User: The target is the DUF1491 domain-containing protein from Rhodospirillaceae bacterium, possibly one domain of it.
Target sequence: MAIDRLKTSIWIQAQTRICGLAHIPIFVVKKGDPDAGVVLLKVSSMDGLCRLYSQIRDPSGALAWSQSASGGNRLNDADADAYIEKQKKYDPDIWVVEVEDPNGLYQLDGKEM
Starting design, a 64-residue minibinder: SMKEEILRMLNEALSKMRSEEEKVAVRAEQKKIISEGEQGILTDKDAVAMARIVASQMLGIDLQ

This is the structural model for those sequences.
Amino acid sequence: MAIDRLKTSIWIQAQTRICGLAHIPIFVVKKGDPDAGVVLLKVSSMDGLCRLYSQIRDPSGALAWSQSASGGNRLNDADADAYIEKQKKYDPDIWVVEVEDPNGLYQLDGKEM
Amino acid sequence: SMKEEILRMLNEALSKMRSEEEKVAVRAEQKKIISEGEQGILTDKDAVAMARIVASQMLGIDLQ
Repeated sequence: MAIDRLKTSIWIQAQTRICGLAHIPIFVVKKGDPDAGVVLLKVSSMDGLCRLYSQIRDPSGALAWSQSASGGNRLNDADADAYIEKQKKYDPDIWVVEVEDPNGLYQLDGKEM
Repeated sequence: SMKEEILRMLNEALSKMRSEEEKVAVRAEQKKIISEGEQGILTDKDAVAMARIVASQMLGIDLQ
């Protein structure tokens, strides 16, 4: 039996508050479906490179993150943005969130798989 | 109650934090979430969920 999901908009709001407390700039680049929109998260090192995380669920139904779009590697901003534009076209309900984290302080809410 | 549950999570999070500035900030944020729940801006369920995520994730971020 699956656990009821938290509304995406509430999760986004929580991230905004957490980042504000930690002085980590965060931006909702594209708003998605507030109830069930999937999150695409870009975490920029502010050196021209970033990591791109796709929201997934682990076998227990818990929130998790995948870097499979980049094979687990950092991307330059151009490649990340191209992928993001492709996903926005394919699924208009996704959220796109960007975090500016040159000091590596932001921690994902959930396991990386 | 919503308020009691949020305060319980606050006390637990604060006991594990190291920075006084961060404790003050987290305490203020939890009060804002409680207020939003009391005003009906957030449902009680959403306010509790918000507070849980903030408290839990802040313990994983280096706030020193």
All structures here are computed, and each effect is read from how a structure prediction model scores the interface, not from a measurement. First trial, true or false: Asp46Ser strengthens binding to the target.

Reply: False; predicted binding gets much weaker, so the working design keeps Asp46. This residue is on the binder's third helix, where it forms a salt bridge with the target's Lys7 and rests against Ile10. Serine is shorter and uncharged, so it cannot replace that salt bridge, which probably accounts for much of the loss. The variant's placement on the target is too uncertain to read new contacts.

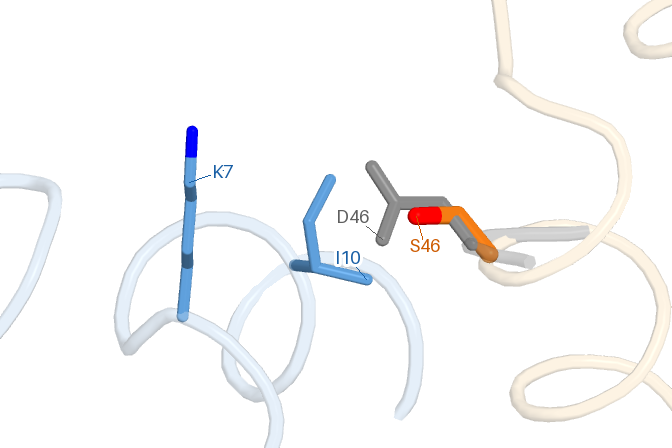
Asp46Ser beside the target's Lys7 and Ile10, with the old side chain in gray, the new one in orange and the target's residues in blue. In every panel, a dashed line is a polar contact in that particular model; the text counts only contacts that most of the models share.

User: How does Ile53Tyr together with Val54Ala look for binding?

Reply: Poor; binding is predicted to deteriorate, and neither change is kept. Both positions are on helix 3. Ile53 touches the target's Leu6 and Ala14, and Tyr53 adds contacts with Trp11 and Asp109 plus hydrogen bonds to Trp11, Gln15 and Asp109. Val54 sits against Ala14 and Ile18, but Ala54 only grazes Ile18. Nearby, the binder's Gln57 loses its hydrogen bonds to Gln15 and to the backbone of Gln107. The new tyrosine contacts may not make up for those losses, though the pair cannot be separated.

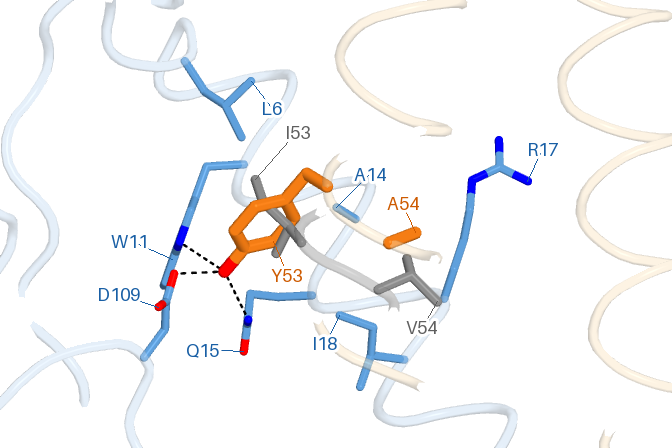
Ile53Tyr and Val54Ala near the target's Leu6, Trp11, Ala14, Gln15, Arg17, Ile18 and Asp109.

User: Explain whether the variant with Asp46Glu and Met50Lys gains or loses affinity for the target compared with the working design.

Reply: It loses affinity, by a large predicted margin, and the working design stands. Asp46 pairs with the target's Lys7, while Met50, one turn further along helix 3, covers Ile10, Gln13, Ala14 and Arg17. Glutamate keeps the negative charge at 46, but lysine brings a positive charge to a spot beside Arg17, a likely source of repulsion. No reliable pose emerges, so the blame cannot be divided.

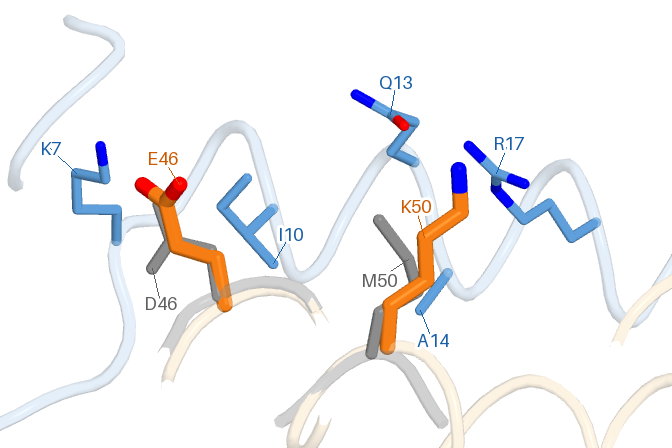
Met50Lys and Asp46Glu, laid onto the earlier design's pose, near the target's Lys7, Ile10, Gln13, Ala14 and Arg17.

User: True or false: Ile33Glu strengthens binding to the target.

Reply: False; the prediction is a much weaker binder, and Ile33 stays. On helix 2, Ile33 lies against the target's Arg17. An acid there might be expected to attract arginine, yet the model finds no dependable placement for the variant. Perhaps the nonpolar side chain matters more here than another negative charge, but the contacts do not settle it.

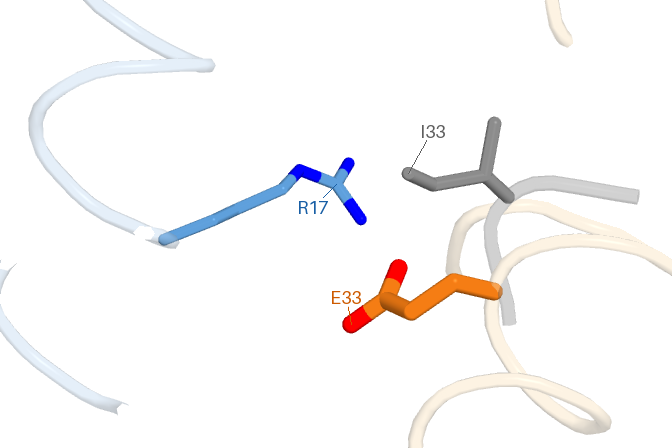
Ile33Glu, laid onto the earlier design's pose, beside the target's Arg17.

User: How does Leu42Gln with Gly60Asn look for binding?

Reply: Poor; computed binding deteriorates sharply, and both substitutions are dropped. Leu42, in the loop before helix 3, makes slight contact with the target's Ile10 and Gln13. Gly60, late in helix 3, comes just within reach of Gln107. Glutamine is more polar than leucine, which may suit the spot beside Ile10 less well. The variant has no trustworthy pose, and this trial cannot say which change does the harm.

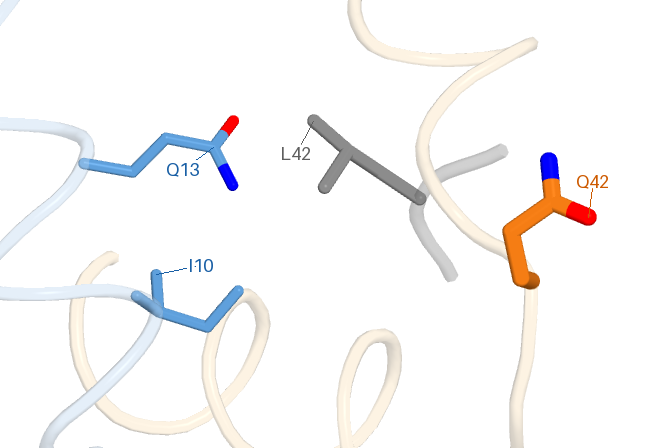
Leu42Gln, laid onto the earlier design's pose, near the target's Ile10 and Gln13.

User: Explain whether the Glu12Lys, Val26Ile variant gains or loses affinity for the target compared with the working design.

Reply: Neither; affinity is predicted to be conserved, and the working design is left as it was. Position 12, on helix 1, has no steady contact with the target before or after, so its reversal of charge has little to act on directly. On helix 2, Val26 lightly touches the target's Leu21, and Ile26 does not hold even that contact.

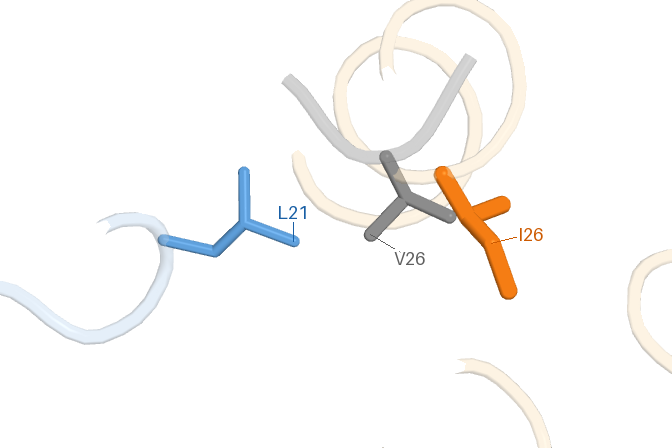
Val26Ile near the target's Leu21.

User: True or false: Ala25Trp with Lys32Pro strengthens binding to the target.

Reply: False; binding is predicted to be far weaker, and neither substitution is carried forward. Both sites are on helix 2, where Ala25 brushes the target's Leu21 and Lys32 comes near Arg17. Proline tends to disrupt a helix, and tryptophan is far bulkier than alanine, so either could be responsible. The model does not settle on a pose that would tell them apart.

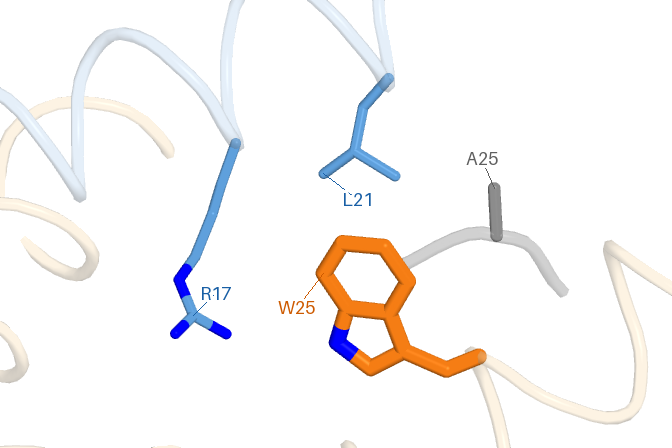
Ala25Trp, laid onto the earlier design's pose, near the target's Arg17 and Leu21.

User: How does Met50Lys with Gly60Lys look for binding?

Reply: Poor; a large loss of binding is predicted, and the working design keeps Met50 and Gly60. Met50 again gives up its contacts with the target's Ile10, Gln13, Ala14 and Arg17, while Gly60 had only a faint contact with Gln107. As in the earlier trial of Met50Lys, a positive charge near Arg17 is a plausible problem, but here too it has a partner and no confident placement.

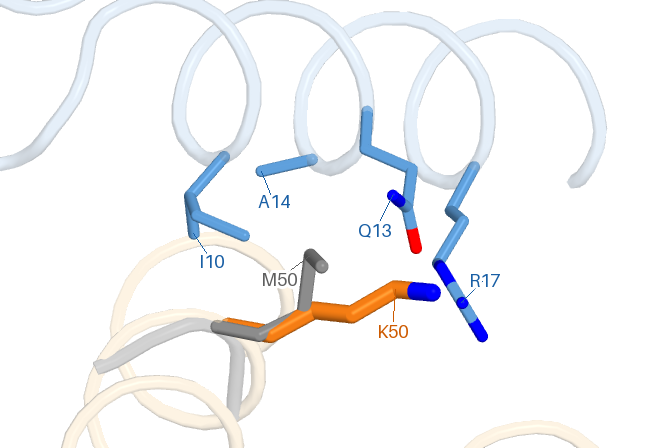
Met50Lys, laid onto the earlier design's pose, near the target's Ile10, Gln13, Ala14 and Arg17.

User: Explain whether the Arg27Glu, Lys45Asp variant gains or loses affinity for the target compared with the working design.

Reply: It gains affinity, according to the prediction, and both substitutions enter the working design. Neither position, 27 on helix 2 or 45 at the start of helix 3, steadily touches the target before or after. Elsewhere, the binder's Asp46 now also packs against Lys7, and Ile53 reaches Trp11. Replacing two positive charges with negative ones may suit a target surface that presents Lys7 and Arg17, but the contacts give no direct proof, and the credit belongs to the pair.

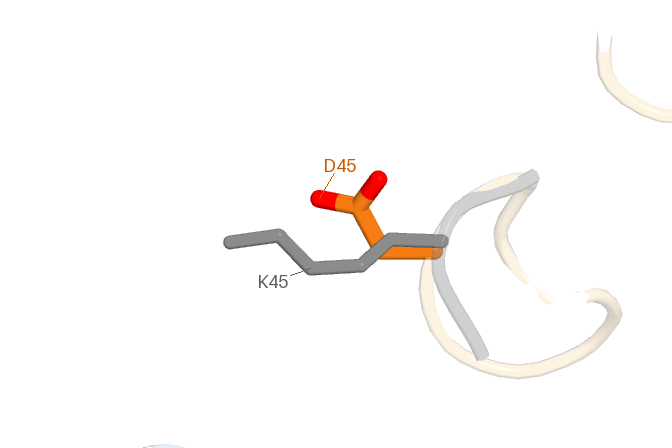
Lys45Asp, with no target residue close enough to be drawn.

User: True or false: Glu36Met with Arg52Ile strengthens binding to the target.

Reply: False; predicted binding becomes much weaker, and the working design does not change. Glu36, on helix 2, forms a salt bridge with the target's Arg17, and Arg52, on helix 3, packs against the target's Met1. Methionine has no charge to offer Arg17, a likely part of the loss. Since the variant has no clear pose, the share due to Arg52Ile is unknown.

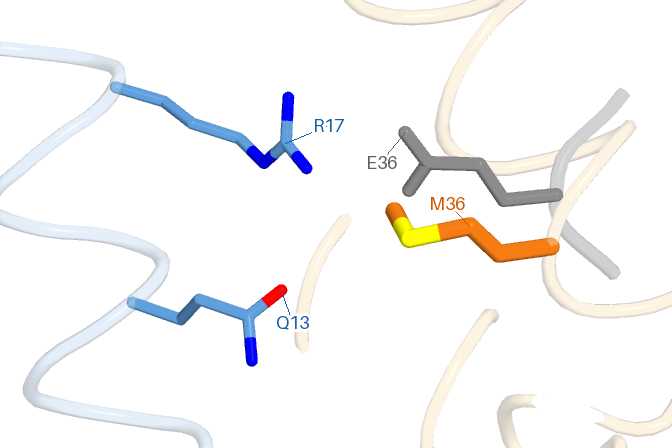
Glu36Met near the target's Gln13 and Arg17.

User: How does Lys31Leu with Asp45Ser look for binding?

Reply: Unremarkable, with predicted binding unchanged, so neither substitution is adopted. Lys31, on helix 2, and Asp45, on helix 3, have no steady contact with the target, and their replacements make none. One removes a positive charge and the other a negative one, so any long-range effects may cancel. The trial does not show that Asp45 is dispensable by itself.

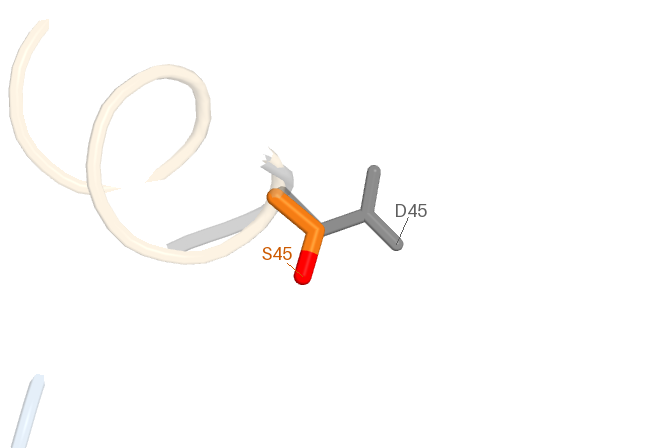
Asp45Ser, with no target residue close enough to be drawn.

User: Explain whether the Ala25Tyr variant gains or loses affinity for the target compared with the working design.

Reply: It loses affinity in the prediction, and Ala25 stays. This time position 25 is changed alone. Alanine makes slight contact with the target's Leu21, and tyrosine does no more despite its size. The listed contacts do not explain the drop; difficulty fitting a large ring here is only a possibility.

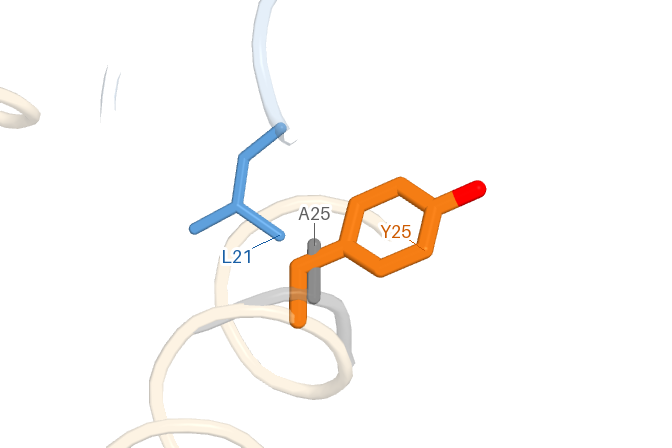
Ala25Tyr near the target's Leu21.

User: True or false: Leu42Ala strengthens binding to the target.

Reply: False; the model predicts a large weakening, and Leu42 is retained. Leucine's light contact with the target's Ile10 and Gln13 disappears with the smaller alanine. The binder's Ile33 gains a contact with Arg17, but that does not rescue the variant. Lost nonpolar bulk is a reasonable explanation, although so large an effect is surprising for so slight a contact.

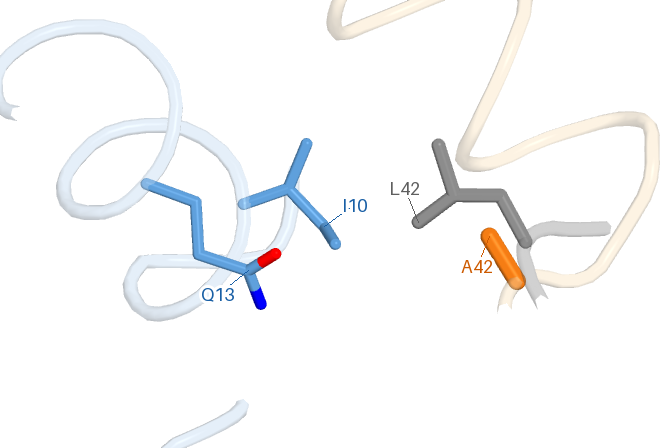
Leu42Ala near the target's Ile10 and Gln13.

User: How does Val54Ile look for binding?

Reply: Promising: binding is predicted to improve, and Ile54 joins the working design. On helix 3, Val54 packs against the target's Ala14 and Ile18. Isoleucine keeps both contacts and adds one with Arg17. Its slightly larger nonpolar side chain probably covers more of the target, and as the only change in this trial it can take the credit.

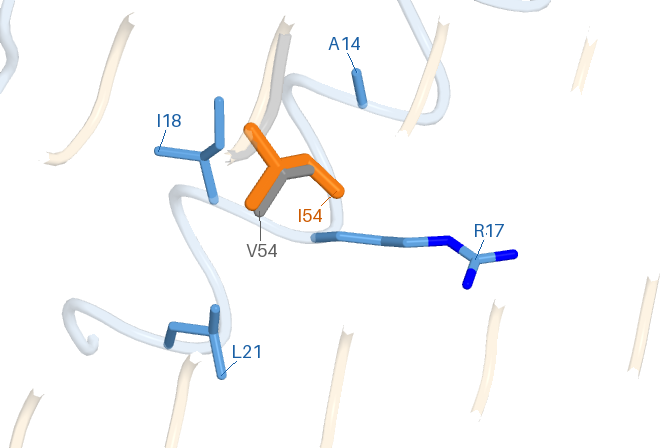
Val54Ile near the target's Ala14, Arg17, Ile18 and Leu21.

User: Explain whether the Ala25Phe, Met50Gly variant gains or loses affinity for the target compared with the working design.

Reply: It loses affinity, with a large predicted drop, and both original residues remain. Glycine has no side chain to replace Met50's contacts with the target's Ile10, Gln13, Ala14 and Arg17, which is probably costly. Phenylalanine puts another large ring at position 25, beside Leu21. With no firm pose, their contributions stay mixed.

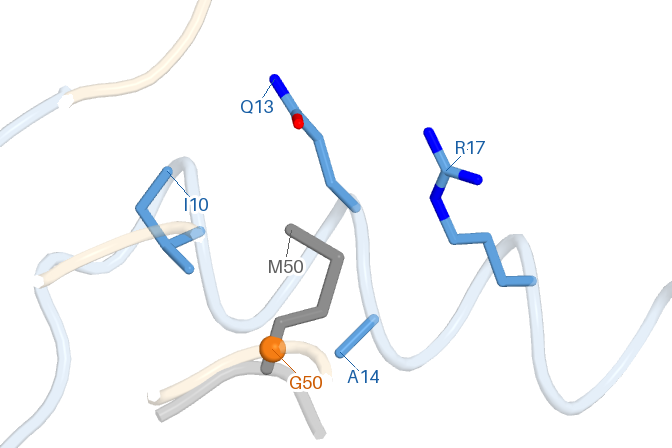
Met50Gly near the target's Ile10, Gln13, Ala14 and Arg17.

User: True or false: Glu22Tyr with Ala49Glu strengthens binding to the target.

Reply: True; binding is predicted to improve by a large margin, and both substitutions are carried forward. On helix 2, Glu22 has no steady contact, whereas Tyr22 packs against the target's Ala22. On helix 3, Ala49 only skims Leu6, and the longer Glu49 packs against it. Elsewhere, the binder's Ile61 meets Gln107 and the side chain of Gln64 hydrogen-bonds to the backbone of Gly104. One unfavorable feature appears: Lys32 lies close to the like-charged Arg17. Greater reach at both positions may help, but the gain belongs to the pair.

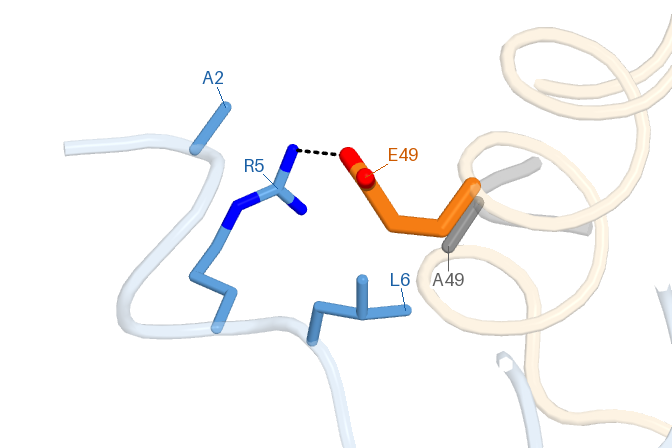
Ala49Glu near the target's Ala2, Arg5 and Leu6.

User: How does Glu29Tyr look for binding?

Reply: Poor; binding is predicted to deteriorate greatly, and Glu29 stays. On helix 2, Glu29 forms a salt bridge with the target's Arg17 and also packs against Arg17 and Leu21. Tyr29 still touches Arg17 but loses the salt bridge and the contact with Leu21. The binder's Asp46 also loses its salt bridge with Lys7. Losing the negative charge opposite arginine is the likeliest reason.

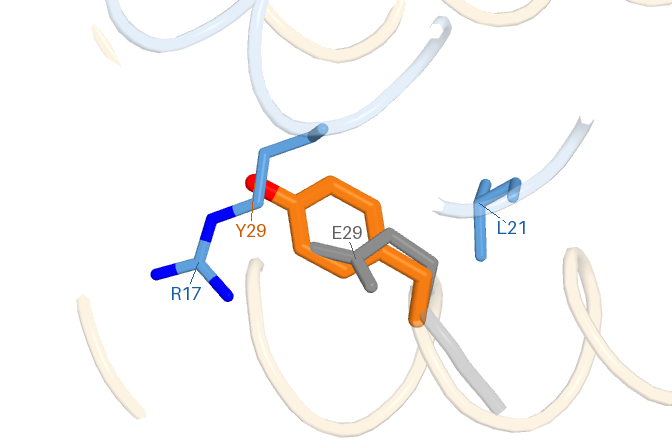
Glu29Tyr near the target's Arg17 and Leu21.

User: Which design is the best overall, and what does this target want from a binder?

Reply: The best is the working design left by the Glu22Tyr, Ala49Glu trial. It differs from the start by those two substitutions plus Arg27Glu, Lys45Asp and Val54Ile, and is predicted to bind far better.
Final design: SMKEEILRMLNEALSKMRSEEYKVAVEAEQKKIISEGEQGILTDDDAVEMARIIASQMLGIDLQ

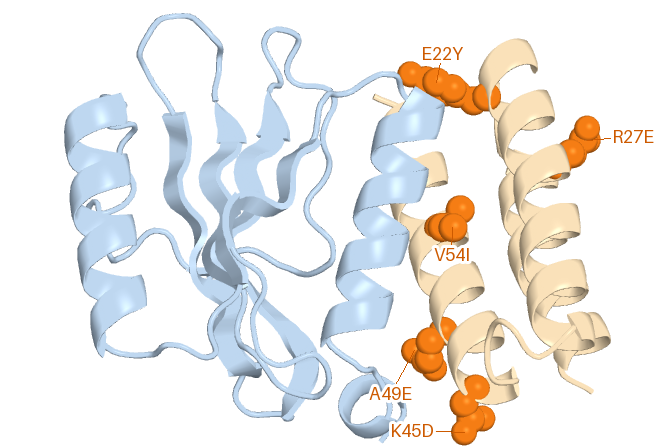
The whole final complex, with the target in pale blue, the binder in pale orange and the side chains that differ from the start as orange spheres.

The predictions favor a binder that places acids opposite the target's basic residues and nonpolar side chains between them. Asp46 faces Lys7, while Glu29 and Glu36 face Arg17. Uncharged replacements at 46 and 29 are costly on their own; the evidence at 36 comes from a paired trial.

Along helix 3, Met50, Ile53 and Ile54 cover the stretch from Leu6 to Ile18. Position 54 favors isoleucine over valine. Position 50 seems to want a nonpolar side chain with some length, since lysine and glycine both fail there, though always alongside another change. Leu42 should keep its bulk, and Ile33 should stay nonpolar even though it lies near Arg17. At the far end of the helix, Gln57 and Gln64 supply hydrogen bonds to the target's 104–107 loop region, with Gln57 also bonding to Gln15.

Tyrosine at 22 and glutamate at 49 look favorable as a pair, as do the acids at 27 and 45, but none of these has been isolated. What to avoid is clearer: large aromatic rings at 25, where tyrosine alone does harm, loss of the acids facing Lys7 and Arg17, and, more tentatively, new positive charge near Arg17.